Side-chain swaps in a minibinder against a folate-pathway diphosphokinase

The target was 2-amino-4-hydroxy-6-hydroxymethyldihydropteridine diphosphokinase from Chloroflexota, and the starting design was a 68-residue minibinder with three helices. Nothing was measured in a lab: the structures were computed, and every effect was judged from how a model rated the predicted interface.

Target sequence: MADSDLSLELPTVYLGLGSNLGDRMGSLTMALERLSQRATIREVSSVYETEPLGFKEQPLFLNAVVAATTELRPFELLRFIKQIESDLGRKAGFRNAPRPIDIDILFYGELVTQTPGLTIPHPGVAERAFVLVPLVEIAPEFVHPLSQRKVVDLLAEVDGLGGVRGVGGLSLKGTIN

Starting design: QPGRKNQSVEQFREFMALFVAEVPVDSPKEVAEFTPLFIDILREYAKPENQAELLAEYLRLVAEKAAQ

Backbone model:
Amino acid sequence: MADSDLSLELPTVYLGLGSNLGDRMGSLTMALERLSQRATIREVSSVYETEPLGFKEQPLFLNAVVAATTELRPFELLRFIKQIESDLGRKAGFRNAPRPIDIDILFYGELVTQTPGLTIPHPGVAERAFVLVPLVEIAPEFVHPLSQRKVVDLLAEVDGLGGVRGVGGLSLKGTIN
Amino acid sequence: QPGRKNQSVEQFREFMALFVAEVPVDSPKEVAEFTPLFIDILREYAKPENQAELLAEYLRLVAEKAAQ
């Protein structure tokens, strides 16, 4: 990859982070640190505690959204985040243990693609308060490339806001937010 | 239906071309790291009867790209 030739305009990618197992804040922090190894972190949302989809007996999630730029192409980025999820899951326990972190590609610039294993924009973005609340915090004017609507306008229509509560900050430097 | 399970060989080949284009063939270590991801996607989205053929095709395409 010719890194110097691509510095002019790298797409902004938006990534959703989620954890409902173990040291949830620690998992988000470690995921952010690992992401920073191959991406330049541009914005990080507050951390929100959120009700799980479907089964209410699951532990509550911590969710955040990150804006970054990267030279990784879409499948390279997917491979990278799968490695982070695997590494953090192995650290948390035994073989095949539940993973303490989920990382989703929400947007990759304006890319629209739907392939096996990779759908961008993420199909749940427009319908999930736990994605839209942190996303709108850091990028309210971002335009969803399929619907052509600003994410702040999508948030105005979403169900589930009552289940989303801000609980703190997340930082690469470990500073308290 | 490009993201649905049980894809035909033809549908899966369209995905495979996009995937192979991103395999960084000048790094044998990274090539090896992409293969498990491809296999996971293959197992989830391709019809079982086509999986051996598609895996063999993937490996050939990666080798051809590396020989350029």

The binder lay across two neighbouring patches of the target, one running from R73 into the helix that carries F75, E76, L78 and R79, the other a strand and loop from Q114 to G117. In the binder's first helix, F12 and F15 rested on target P116, and F15 and F19 on target F75. The backbones of binder A21 and E22 hydrogen-bonded to target R73, while the E22 side chain reached the backbone of target F75 and E76.

In the binder's second helix, E33 formed a salt bridge with target R79, F34 lay against E76 and R79, and L37 against L78 and R79. Binder I41 and Y45 covered target P116 and G117, and binder P2 touched target Q114.

Trial 1 was Y45M, which ranked far worse than the starting design. The binder's tyrosine had rested against target P116 and G117, and with methionine the model could no longer place the binder reliably. A flat aromatic ring suits a proline ring and the exposed backbone of a glycine, and a flexible chain probably covered them less well.

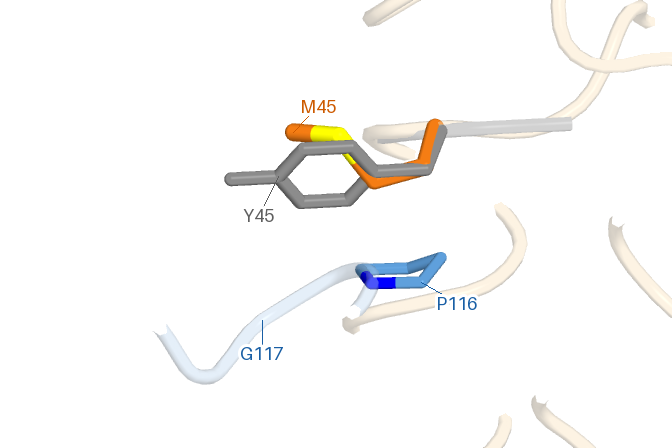
Y45M laid onto the earlier design's pose beside target P116 and G117, with the old side chain in gray, the new one in orange and target residues in blue. Here and below, any dashes link polar atoms that lie close in one sampled model; the text counts only contacts that most of the models share.

In trial 2, F19Y was predicted to be harmless but no help, so the starting design remained the running best. Both rings lay against target F75 from the binder's first helix. The aromatic contact survived, and the added hydroxyl found no hydrogen-bond partner on the target.

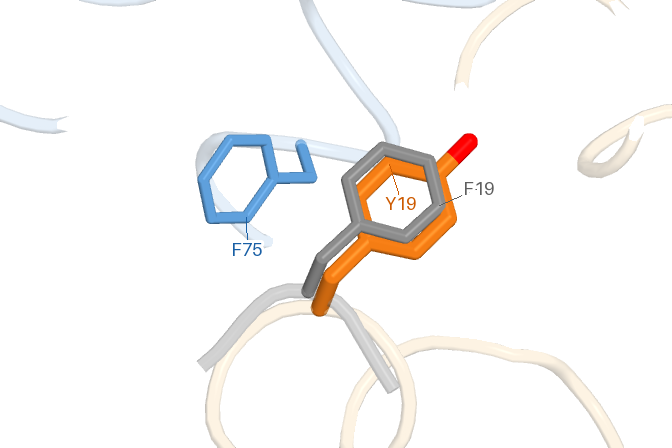
F19Y beside target F75.

E22R, in trial 3, lowered the predicted affinity. The binder's glutamate had lain along target R73, P74 and F75 and accepted hydrogen bonds from the backbone of F75 and E76. The arginine variant had no dependable pose. Backbone NH groups at the start of a helix favor an acceptor, and arginine, a donor, would also have brought positive charge close to R73.

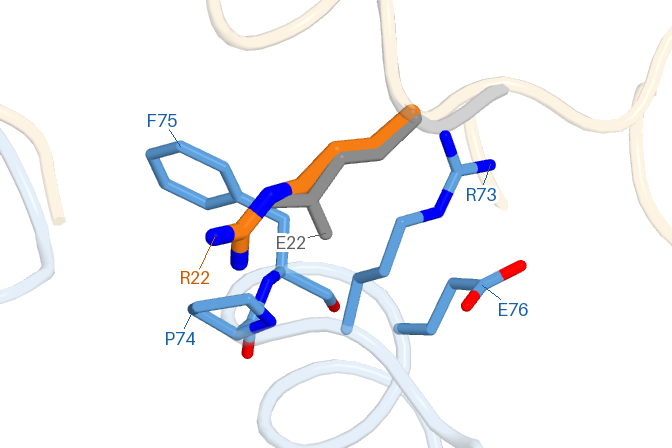
E22R laid onto the earlier design's pose, with target R73, P74, F75 and E76.

Trial 4 tested V23F, and the design was predicted to bind worse. The valine, in the loop after the binder's first helix, had only grazed target R73, yet with phenylalanine the placement became uncertain. So little contact does not explain the loss, though a bulky ring may have disturbed the loop.

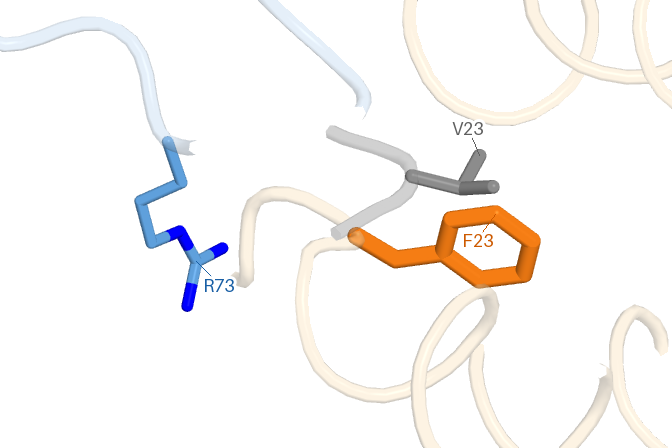
V23F near target R73.

With E22D in trial 5, predicted affinity was higher, and this design became the running best. Aspartate kept the contacts with target R73 and F75 and the hydrogen bond to the F75 backbone. It gave up the contact with P74, the hydrogen bond to E76 and its own backbone bond to R73, but it also no longer sat close to the negative charge of E76. The shorter acid seemed to cap the target helix with less repulsion.

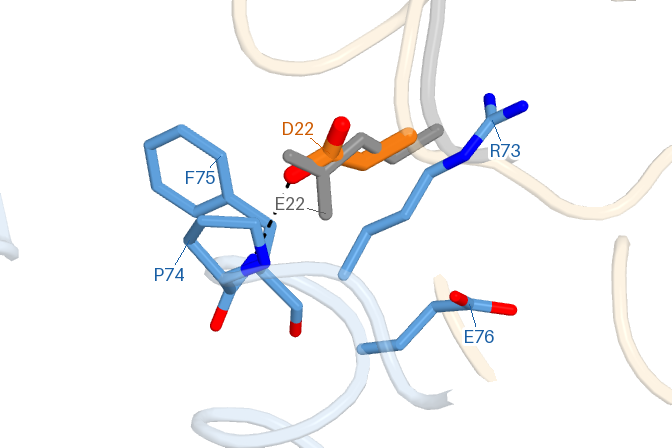
E22D with target R73, P74, F75 and E76.

Trial 6, I41Q, was predicted to be very harmful. The isoleucine in the binder's second helix had covered target P116 and G117 alongside Y45, and the glutamine variant could not be docked with any certainty. A polar amide was probably a poor substitute against this largely nonpolar patch.

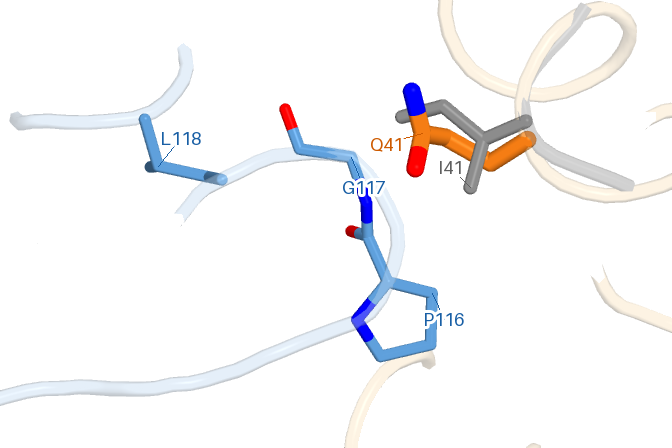
I41Q laid onto the earlier design's pose, with target P116, G117 and L118.

In trial 7, V23I ranked better and was carried forward with E22D. Neither valine nor isoleucine held a lasting contact with the target in this background, so the contacts did not account for the gain. A slightly larger branched side chain may have settled the binder's loop in a way the phenylalanine ring could not.

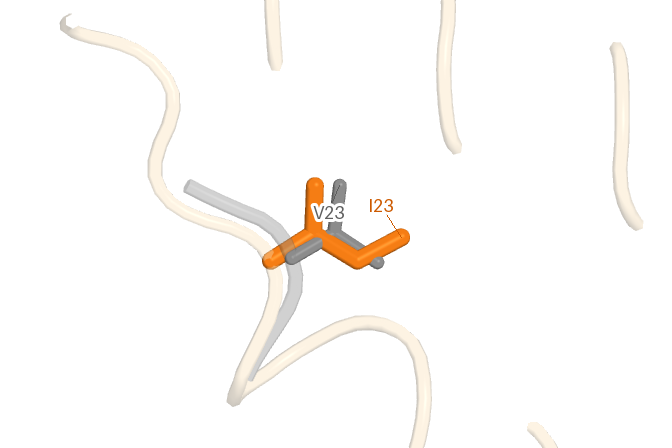
V23I, with no target residue close enough to be drawn.

D22V followed in trial 8 and was predicted to bind far worse. The binder's aspartate had touched target R73 and F75 and hydrogen-bonded to the F75 backbone; with valine, no reliable pose emerged. Valine is similar in size but has neither charge nor a side-chain acceptor, which suggested that filling the space was not enough.

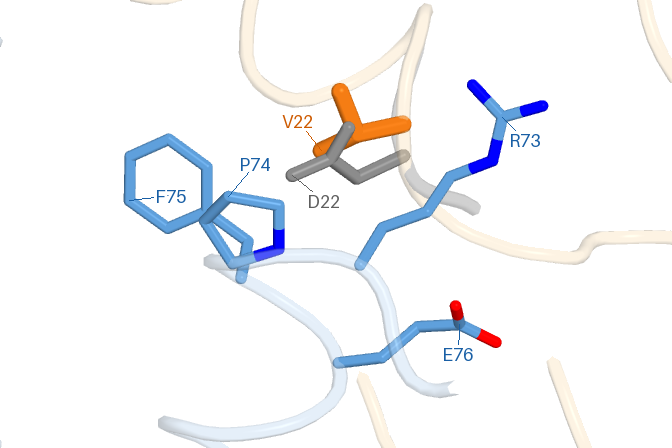
D22V laid onto the earlier design's pose, with target R73, P74, F75 and E76.

Trial 9 made the swap D22Y, and predicted affinity was much lower. The model again failed to settle on a placement. Tyrosine can hydrogen-bond, but its hydroxyl sits at the far end of a large, neutral ring, probably ill-placed to replace the aspartate's bond to the target F75 backbone.

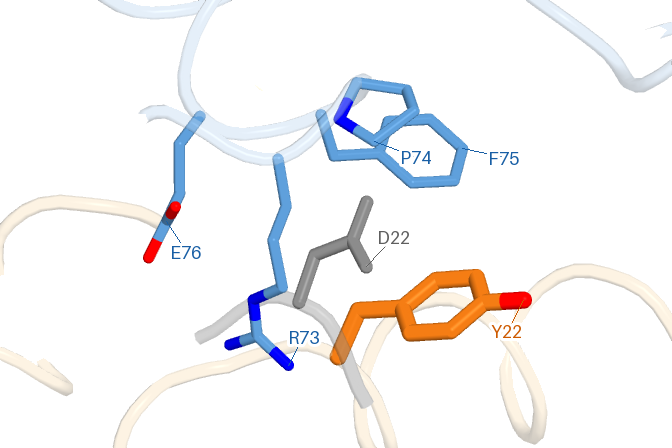
D22Y with target R73, P74, F75 and E76.

For L59E in trial 10, the design ranked far better, and the running best now carried E22D+V23I+L59E. Position 59, in the binder's third helix, had no persistent contact with the target as either leucine or glutamate. The only new feature was binder K65 coming near target R73, a like-charge pairing that would hardly help. The contacts left the gain unexplained; an effect on the binder's own fold or overall charge was possible.

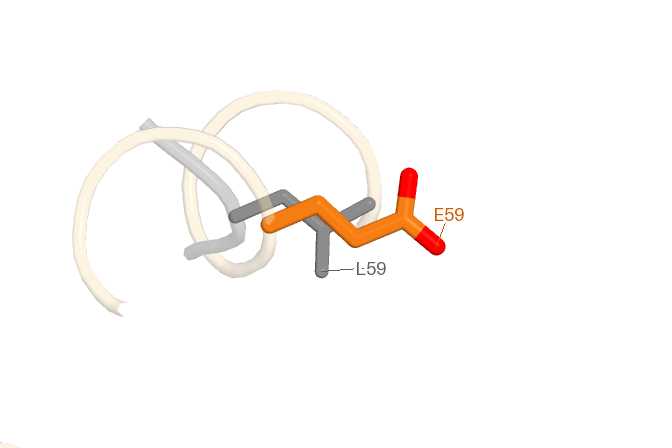
L59E, with no target residue near enough to be drawn.

Trial 11 was F34K, with a much lower predicted affinity. The phenylalanine in the binder's second helix had lain against target E76 and R79, and the lysine variant lacked a trustworthy pose. Lysine might in principle pair with E76, but it would also face R79, and it removed a broad ring that likely rested well on both side chains.

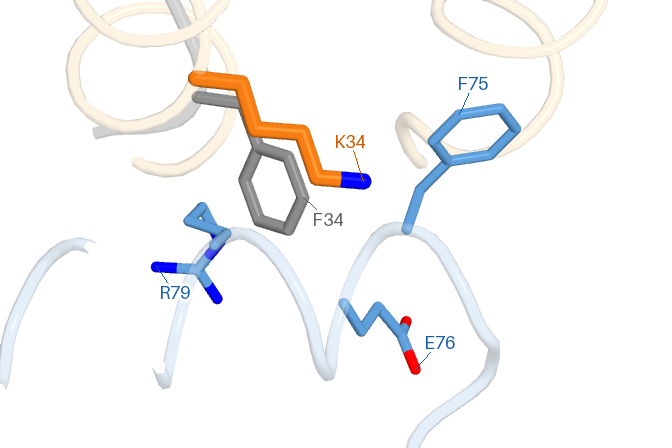
F34K with target F75, E76 and R79.

In trial 12, D22E restored the original residue and ranked worse. Glutamate regained the backbone bond to target R73, the contact with P74 and the hydrogen bond to the E76 backbone, along with its closeness to E76's charge. Elsewhere, binder P24 lost its contact with E76, and binder K65 moved away from R73. As in trial 5, the shorter acid was favored even though the longer one touched more of the target.

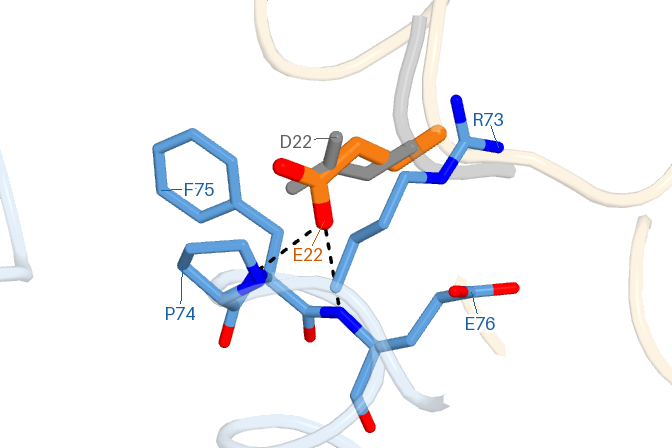
D22E with target R73, P74, F75 and E76.

A21V, in trial 13, was predicted to be harmful. Both residues made the same backbone hydrogen bond to target R73, so the contacts offered no reason. Valine suits a helix less well than alanine and may have strained this end of the binder's first helix.

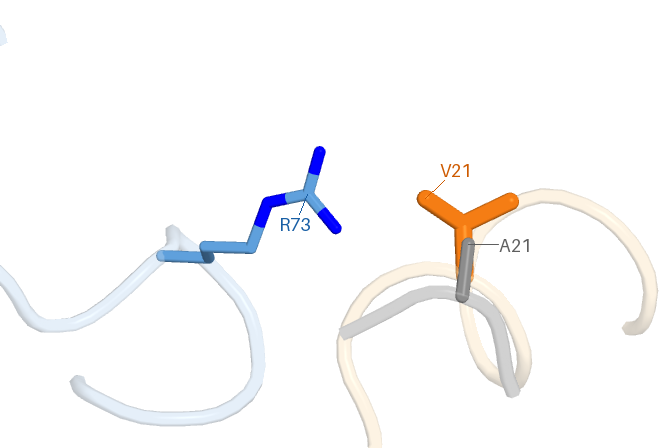
A21V beside target R73.

Trial 14 introduced D22Q, which was predicted to bind far worse. Glutamine kept the contacts with target R73 and F75 and the hydrogen bond to the F75 backbone, and added a backbone bond to R73, while binder P24 lost touch with E76. Since this neutral amide fared worse than the similarly long glutamate, negative charge probably mattered beyond the hydrogen bond itself.

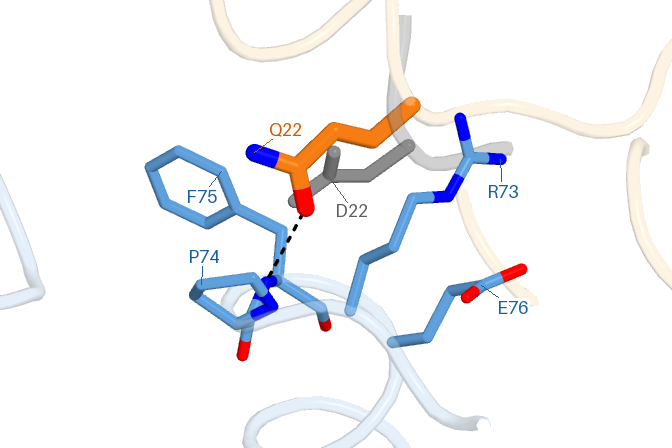
D22Q with target R73, P74, F75 and E76.

In trial 15, D22S ranked far worse. Serine only brushed target R73 and F75 and lost the hydrogen bond to the F75 backbone, and binder K65 no longer sat near R73. It was apparently too short to reach, and it was uncharged. Taken together, the swaps at this position pointed to a need for both a carboxylate and the right length.

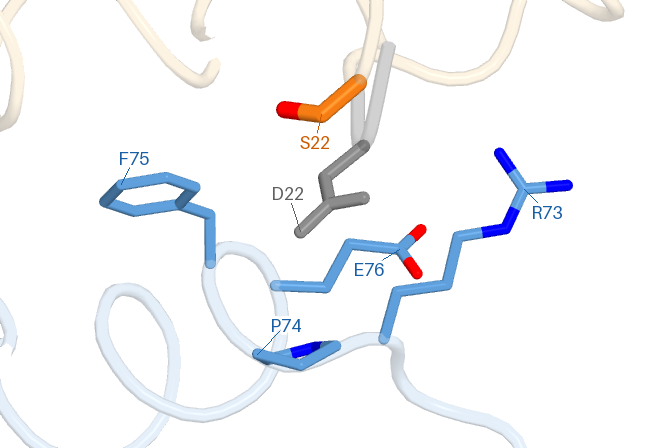
D22S with target R73, P74, F75 and E76.

Trial 16, P2L, left predicted affinity essentially unchanged and was not kept. In the running best, this proline near the binder's N-terminus only skimmed target Q114, T115 and P116. Leucine made firmer contact with T115, but a contact from a probably mobile tail seemed to count for little.

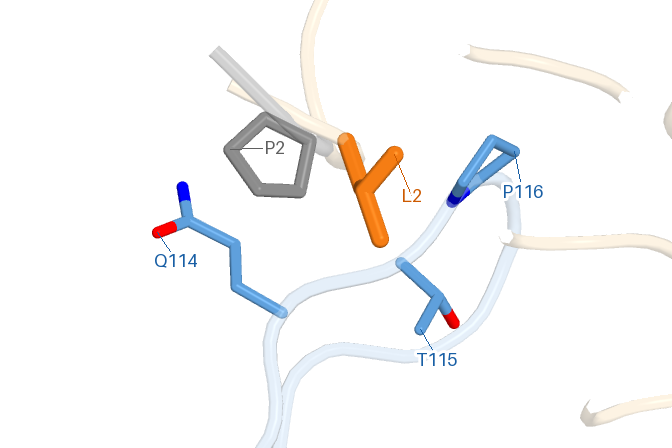
P2L with target Q114, T115 and P116.

The best design overall was E22D+V23I+L59E, from trial 10. It ranked far better than the start, and its interface was predicted with confidence. It kept the original hydrophobic contacts of both helices. In addition, binder Q7 touched target P116, binder P24 touched target E76, and binder E30 formed a salt bridge with target R38 while lying near the like charge of E76.

Final design: QPGRKNQSVEQFREFMALFVADIPVDSPKEVAEFTPLFIDILREYAKPENQAELLAEYERLVAEKAAQ

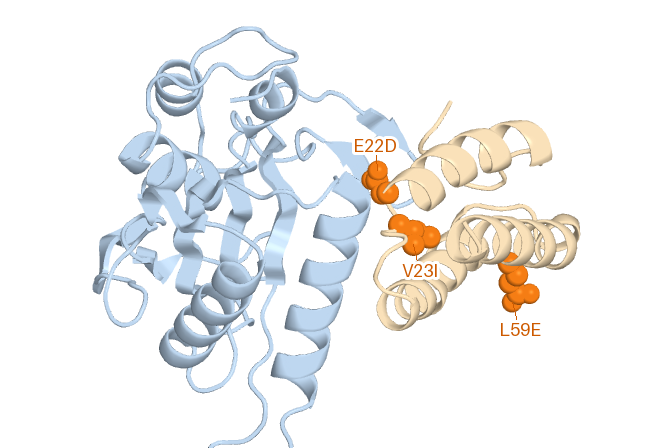
The whole final complex, with the target in pale blue, the binder in pale orange and the side chains that differ from the start as orange spheres.

For this target, the predictions favored a short acid at binder position 22, next to target R73 and accepting a hydrogen bond from the F75 backbone. They favored a branched hydrophobic residue at 41 and an aromatic ring at 45 over target P116 and G117, and phenylalanine at 34 against target E76 and R79. Either phenylalanine or tyrosine served at 19 against target F75. Binder F12, F15, L37 and the E33 salt bridge also formed part of the interface, though none was tested. Alanine at 21, isoleucine at 23 and glutamate at 59 were preferred for reasons the contacts did not reveal, and leucine at 2 made no real difference.

The predictions disfavored longer, neutral or positive side chains at 22, glutamine at 41, methionine at 45, lysine at 34, valine at 21 and a bulky ring at 23. Extra contacts alone did not raise predicted affinity.